Design review of a nanobody against bacterial ATP synthase subunit delta

The target is bacterial ATP synthase subunit delta: MHTTKAARRYATALLELAKERDELEEILEDIKLVQNTLKDSKELVTFLRSPVIKFDDKAAVLEKLFFDKFQEPTRLFVKLVARKDRINLLDQITDAFIQLYKKHVGIITVDVFVAEEISDEQRQLLHQKLEDKTQKKVELNVTVDASLKGGMAVRIDDTVIDGTVKHQLAKLEESLLSTVVE

The starting nanobody, numbered sequentially along its chain: QVQLQESGGGLVQPGGSLRLSCAASGRTKLGPVAGWFRQAPGKGREFVASIRWRDGSTDYTDSVKGRFTISRDNAKNTMYLQMNNLKPEDTATYYCARRRPLAEGPYPTDYEHWGQGTQVTVSS

Predicted complex (target, then binder):
């Protein structure tokens, strides 16, 4: 995670506000919209990071792009960030918020690489087994990598996972390879 | 614990129509994304349609495109599935659910807070 201490402080404040308002998932949706928009527009990122553009002009653009779509707490938060001249951190704040959200609800990310595309049924079984073994909610990403020569590789989000969980995932990987015997 | 409740199922002849409803009870919310799944006997749950609460954008499985319409009513916290030109192949138990936050796929494991289901039977 490439985020500053300031970005994490703002993200923490937003997470706590979202919890107080019982709007956590709605505000997460707002933050995902910002994140995806920033990923899709390097021009917007450059604009927001410019040291010569006034915070009022940055805020006006964000208002035009997002405010009719946002929950009120998200709108107030963006105005606060702009008033503090921290809009240049917006991409980091959104990333930090999502990571704090995942920690709060107990989601881990598991990347699985397979030699050949798997069926929806195989994907569903894999997801279920991963959740059973880790006892956590799993965000499962499956990618085809033909270089694996018929094998499977599992990569776990490196947020703090104790050695017991890492060991269980290694055993799960071994079990899944033996299940694909034919 | 019942969080979402489906209604509107029934017996209908081929070519007929039904409108399913999904209502959230208590503090349960259908957003940010809600969807319909169906399960025929001996088969797993399959994705039918989804709707994003914010902007009303929709997604449909290929076999129902042009025949089914998913919609929402923000004021009633209710989601609907209008099913037209029903075929025997549409016979199934229909479930509504909310998509897990950050999930993006159409898989049953991406959804939570399932209702108990409503039966749709298309038969002459």
């Amino acid at each position: 995670m490439h985020t500053t201490k300031a970005a994490r402080r703002y993200a923490t404040a937003l997470l706590e506000l979202a919890k107080e308002r019982d709007e956590l998932e709605e505000i997460l949706e707002d933050i995902k919209l910002v994140q995806n928009t920033l990923k899709d527009s390097k021009e917007l990122v450059t604009f927001l990071r410019s040291p010569v553009i006034k915070f009022d002009d940055k805020a006006a653009v964000l208002e035009k792009l997002f405010f009719d779509k946002f929950q009120e707490p998200t709108r107030l938060f963006v105005k606060l960030v702009a008033r503090k001249d921290r809009i240049n951190l917006l991409d980091q704040i959104t990333d930090a918020f999502i990571q704090l959200y995942k920690k709060h609800v107990g989601i881990i990310t598991v990347d699985v690489f397979v030699a050949e595309e798997i069926s929806d049924e195989q994907r569903q079984l894999l997801h279920q087994k991963l959740e059973d073994k880790t006892q956590k909610k799993v965000e499962l990403n499956v990618t085809v990598d033909a270089s694996l020569k018929g094998g499977m590789a599992v990569r776990i989000d490196d947020t703090v996972i104790d050695g017991t969980v890492k060991h269980q995932l290694a055993k799960l990987e071994e079990s899944l390879l033996s299940t694909v015997v034919e | 614990q019942v969080q979402l409740q489906e209604s509107g199922g029934g017996l209908v002849q081929p070519g007929g129509s039904l409108r399913l409803s999904c209502a959230a009870s208590g503090r349960t919310k259908l957003g940010p994304v809600a969807g319909w799944f169906r399960q025929a006997p001996g088969k797993g749950r399959e994705f039918v349609a989804s709707i994003r609460w914010r902007d009303g954008s929709t997604d449909y499985t290929d076999s129902v495109k042009g025949r089914f319409t998913i919609s929402r009513d923000n004021a009633k916290n209710t989601m609907y599935l209008q099913m037209n030109n029903l075929k025997p192949e549409d016979t199934a138990t229909y479930y509504c659910a909310r998509r897990r936050p950050l999930a993006e796929g159409p898989y049953p494991t991406d959804y939570e807070h399932w209702g108990q289901g409503t039966q749709v039977t298309v038969s002459s």

Nothing here is measured; all structures and outcomes are computed predictions.

The first step is R52K/R54K/D110S. Binder R52 forms a salt bridge with target E29, R54 pairs with target D30 and touches E29 and L33, and binder D110 has no steady partner. After these swaps, the binder is predicted to bind more loosely. K54 keeps target D30 and reaches the K69 backbone, but neither lysine holds target E29, which may explain the loss. The starting design remains the template, the best design so far.

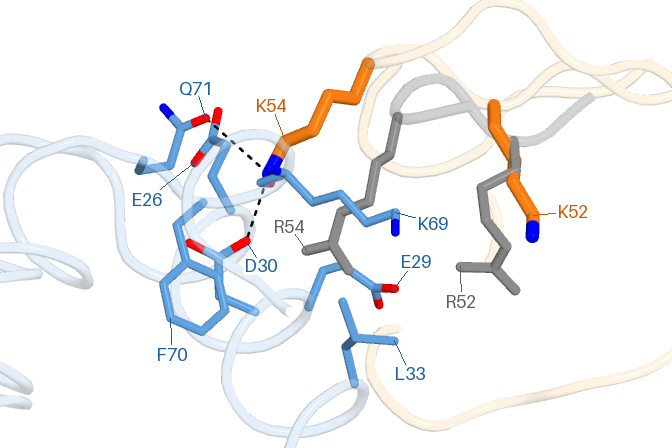
R52K and R54K near target E29, D30 and K69, with old side chains gray, new ones orange and target residues blue. Throughout, dashed lines are the polar contacts of just the one model drawn; only those that persist from model to model count as bonds in the text.

R52I/R98K/D110E replaces the partner of target E29, an arginine grazing target E25 and the unpaired aspartate. The variant is predicted to perform on par with the template, which stays. I52 loses its contact, while K98 pairs with target E25 and E110 with target R123. Gains and losses plausibly cancel.

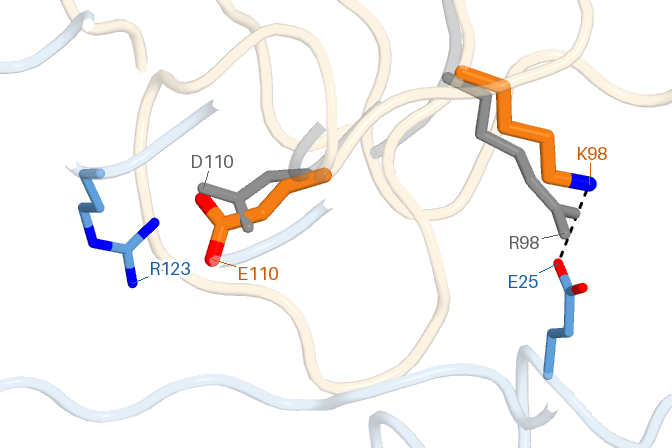
R98K and D110E with target E25 and R123.

G31V/D55Y/L102F changes two residues without steady contacts and a CDR3 leucine lying against target L28, K32, Y101 and K102. When it is introduced, predicted binding improves, and this becomes the template. F102 additionally reaches target I98 and I107, V31 rests on target E25, E26 and E29, and Y55 brushes target L33. The ring probably fills a largely nonpolar pocket better, though no swap can be credited alone.

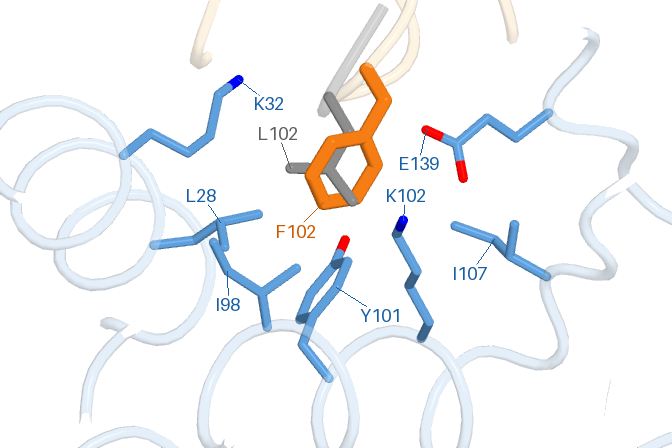
L102F among target L28, K32, I98, Y101, K102 and I107.

In R27K/Y107T/T109S, the old arginine grazes target D22, the tyrosine touches target D120 and Q124, and the threonine touches target Q124 and H127. What this produces is unaltered predicted binding, so the template stays. K27 has no steady partner, and T107 and S109 both hydrogen-bond to target D120, perhaps offsetting lost packing.

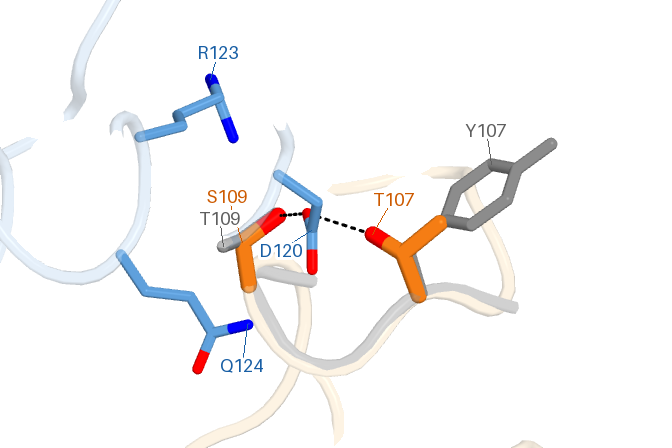
T109S and Y107T near target D120, R123 and Q124, with the old binder laid onto the new pose.

P32A/R100Y/F102Y alters a proline resting on target E29, an arginine paired with target E131, and the pocket ring. It has no net effect on modelled binding and is set aside. A32 only skims target E29, Y100 hydrogen-bonds to target K137, and Y102 keeps just target Y101 and I107. New contacts, including a salt bridge from binder E104 to target K32, may compensate.

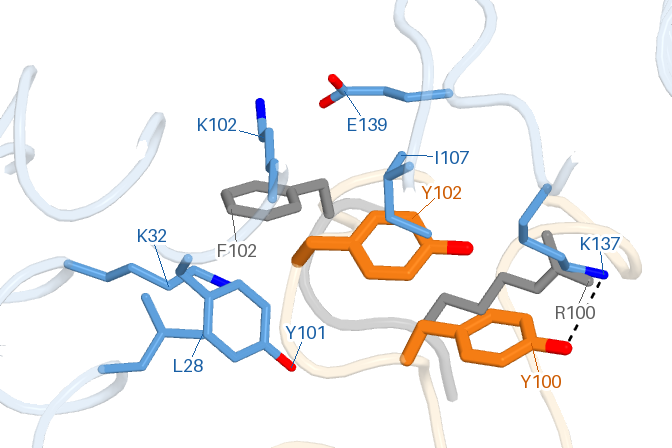
F102Y and R100Y with target Y101, I107 and K137.

W53Y/P108A/T109S replaces a tryptophan without steady contact, a proline grazing target Q124, and the threonine on target Q124 and H127. Once it is introduced, the nanobody is expected to bind more tightly, and it becomes the template. Y53 lies against target E26, A108 still grazes target Q124, and S109 hydrogen-bonds to target R123, which also pairs with binder D110. Engaging that arginine may help, but the swaps' contributions cannot be separated.

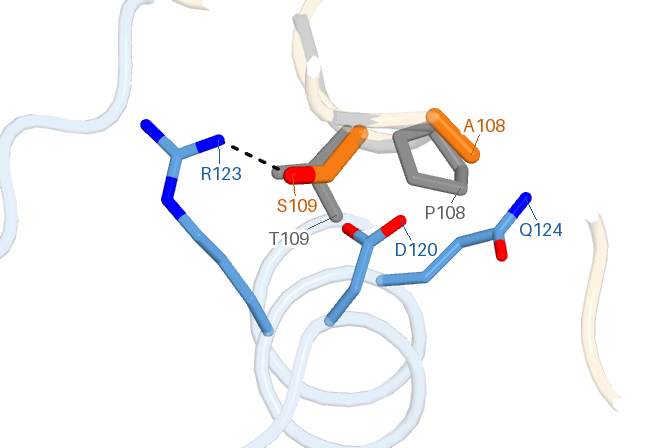
T109S and P108A near target R123 and Q124, with the old binder laid onto the new pose.

P101F changes a proline that touches target Y101 and hydrogen-bonds through its backbone to target K32. After this swap, the binder is predicted to bind far more loosely. F101 meets target E25, L28, E29 and K32, but the backbone bond goes and binder F102 loses target I107. The compact, rigid proline probably shapes the loop that seats its neighbor.

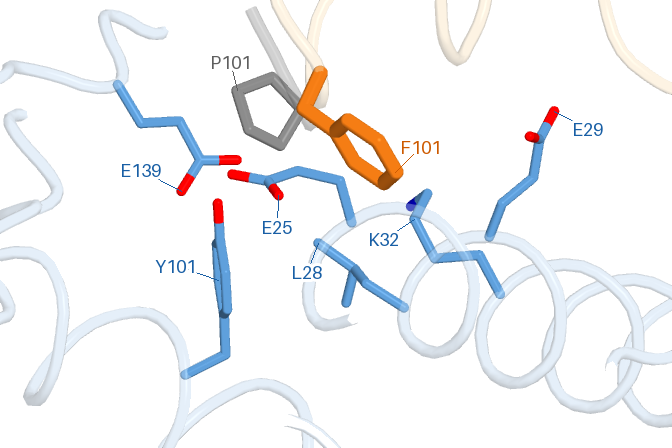
P101F among target E25, L28, E29, K32 and Y101.

In V31A/Y55D/S109D, the old residues touch target E25, target K69, and target R123 and Q124, respectively. The variant is predicted to perform worse than the template. A31 shifts to target E26 and D55 loses contact, although D109 pairs with target R123 and hydrogen-bonds to H127. Reduced packing, or added negative charge near an acidic surface, may outweigh those bonds.

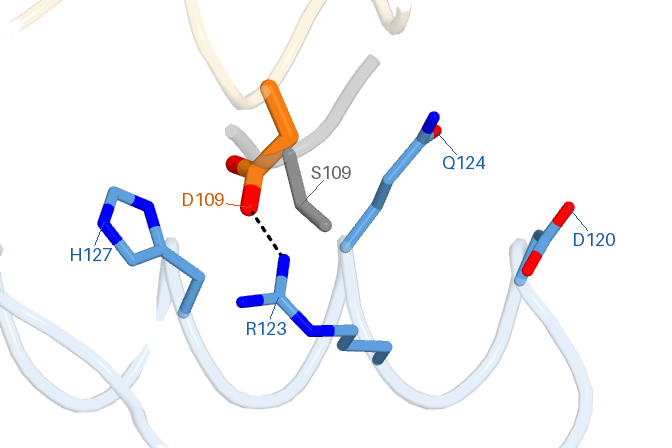
S109D with target R123, Q124 and H127.

R54K/R100Y/S109D changes that serine along with two arginines: R54 holds target D30 and the K69 backbone, and R100 holds target H127 and E131. When these swaps enter the template, computed binding declines sharply. K54 keeps both partners and D109 pairs with target R123, but Y100 only leans on target K137. Losing the arginine's partners may contribute, though R100Y is tolerated in the earlier combination, so the cause is uncertain.

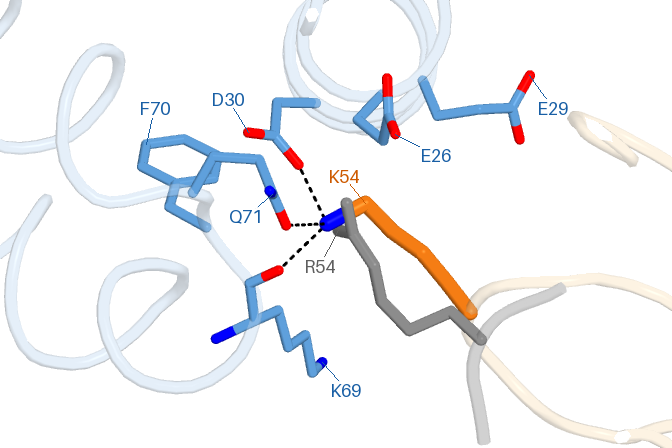
R54K near target D30, K69 and Q71.

R100N/Y107K/D110N replaces the arginine on target H127 and E131, the tyrosine on target D120 and R123, and the aspartate paired with target R123. What it produces is much weaker predicted binding. None of the new residues finds a steady partner, which suggests that CDR3 loses much of its hold on this target helix.

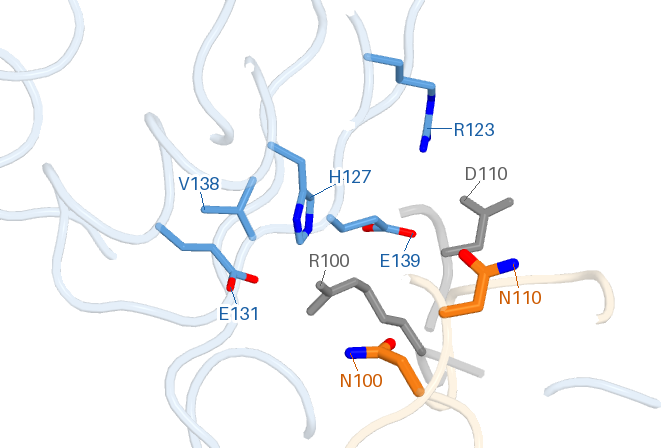
R100N and D110N with target R123, H127 and E131.

F102G removes the ring that sits among target L28, K32, I98, Y101, K102, I107 and E139. The swap greatly weakens modelled binding. Glycine only brushes target L28, K32 and E139, presumably leaving the pocket empty and the loop more flexible.

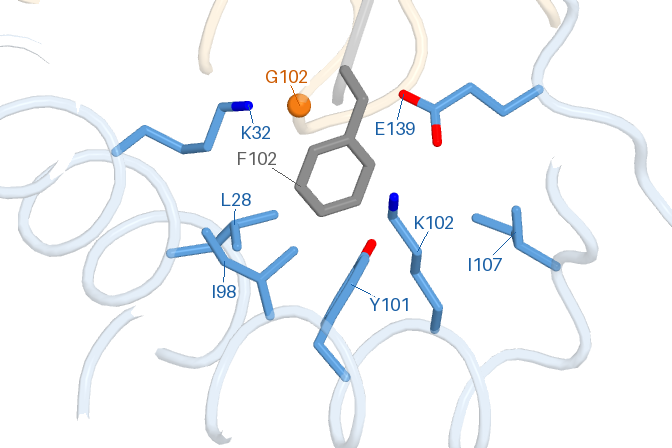
F102G among target L28, K32, I98, Y101, I107 and E139.

R100K keeps the charge of the arginine that hydrogen-bonds to and rests on target H127 while pairing with E131. Once it is introduced, the nanobody is predicted to be a weaker binder. K100 retains target E131 but loses H127, suggesting that arginine's flat, hydrogen-bonding head offers more than charge.

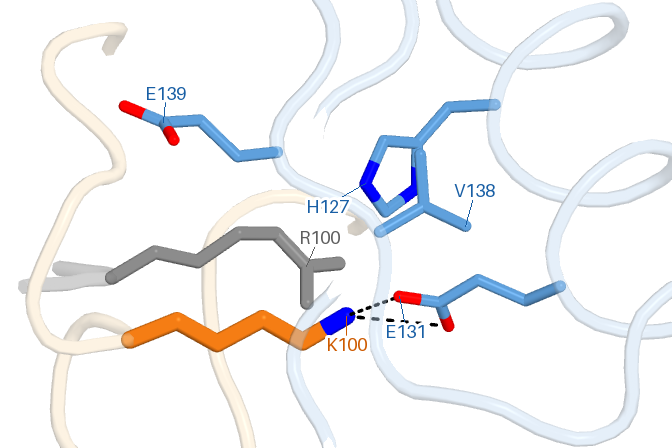
R100K with target H127 and E131.

P32G/F102L/S109D changes the proline on target E29, the pocket ring, and the serine on target R123 and Q124. After these swaps, the binder is expected to bind more loosely. G32 hardly reaches target E29, L102 misses target K32 and I107, and D109 pairs with target R123, while binder R100 loses target E131. Poorer packing and that lost salt bridge are both plausible causes.

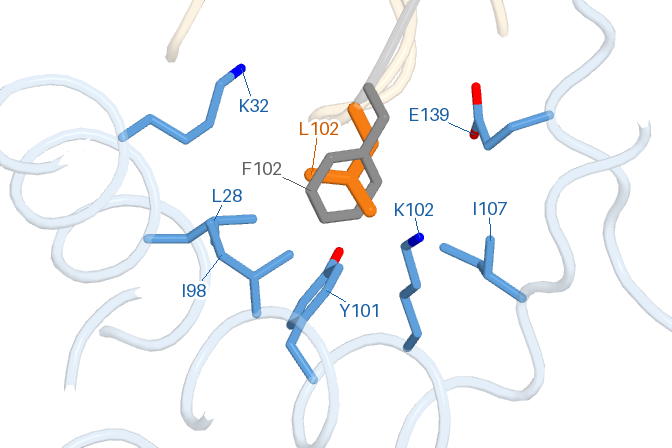
F102L among target L28, K32, I98, Y101 and I107.

R52Y/P101R/S109Q replaces the arginine paired with target E29, the proline on target K32 and Y101, and the same serine. The variant is predicted to perform far worse than the template. Its placement on the target is too uncertain for contacts to explain the result, though losing the proline is a reasonable suspect given P101F.

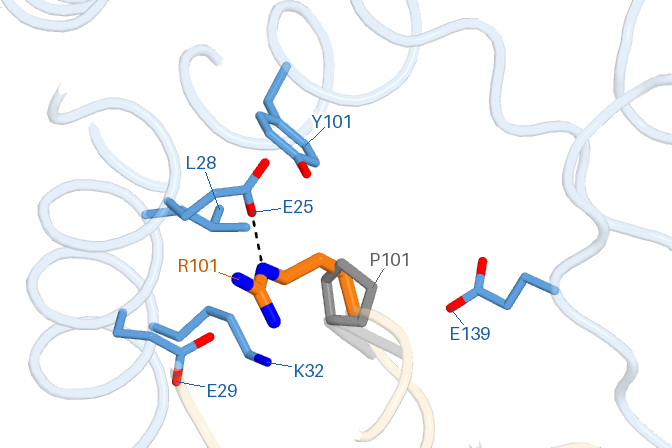
P101R near target E25, L28, K32 and Y101.

F102Y, now alone, adds a hydroxyl to the ring in the pocket around target L28, I98 and Y101. When it enters the template, predicted binding declines steeply. Y102 touches only target I107 and E139. The hydroxyl probably suits the pocket poorly: the earlier step with F102Y also sheds pocket contacts, and its companion swaps or different template may mask the cost.

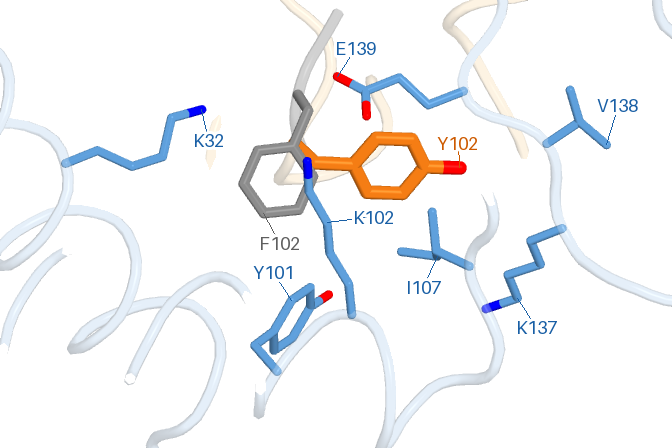
F102Y near target Y101, I107 and E139.

V33A trims a CDR1 residue with no steady target contact. What it produces is tighter predicted binding, and it joins the template. A33 has no steady contact either, but binder V31 gains target E29 and S109 gains a backbone hydrogen bond to target Q124. Direct contacts do not explain the gain; the loops may settle differently.

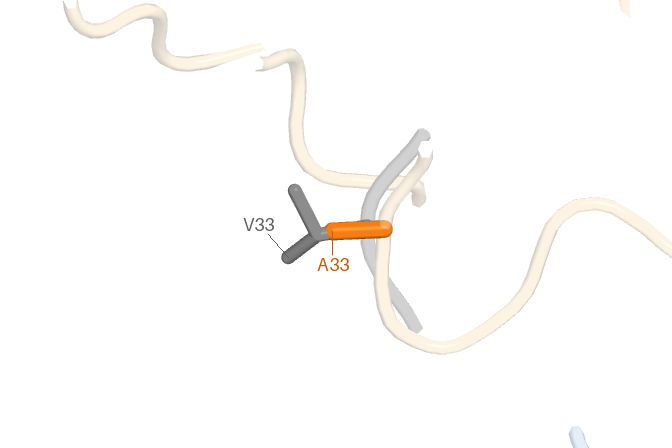
V33A, with no target residue close enough to be drawn.

The best design overall carries G31V/V33A/W53Y/D55Y/L102F/P108A/T109S. It is predicted to bind far better than the start, with a confidently modelled interface.

Its sequence is: QVQLQESGGGLVQPGGSLRLSCAASGRTKLVPAAGWFRQAPGKGREFVASIRYRYGSTDYTDSVKGRFTISRDNAKNTMYLQMNNLKPEDTATYYCARRRPFAEGPYASDYEHWGQGTQVTVSS

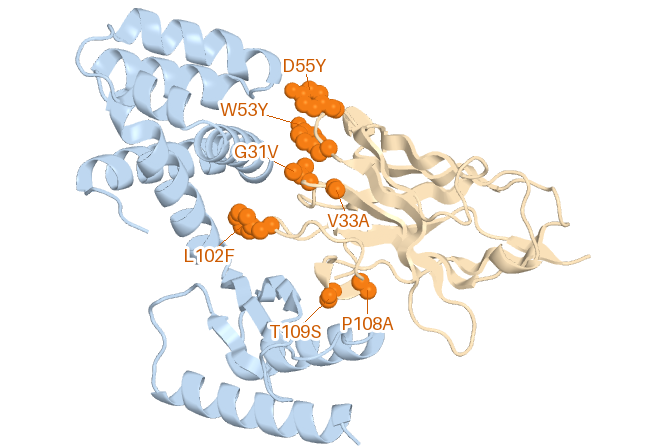
The whole final complex, with the target pale blue, the binder pale orange and side chains that differ from the start as orange spheres.

The predictions favor a binder centered on P101 and F102, with proline apparently setting the loop and phenylalanine filling the pocket lined by target L28, I98, Y101 and I107. They prefer arginine to lysine at binder position 100, facing target H127 and E131, and support binder Y107, S109 and D110 around target R123. Along the target's acidic stretch from D22 to D30, the favored design offers positive charge from R27, K29 and R54 and packing from V31, P32 and Y53, with a small A33 nearby and Y55 on target K69. Only binder positions 33, 100, 101 and 102 are tested singly, so the other preferences are less certain.

The predictions argue against a bulky replacement for binder P101, against glycine or tyrosine at 102, and against stripping the CDR3 salt bridges together. Extra contacts alone are a poor guide: S109D pairs with target R123 each time, yet every combination containing it is predicted to bind more weakly.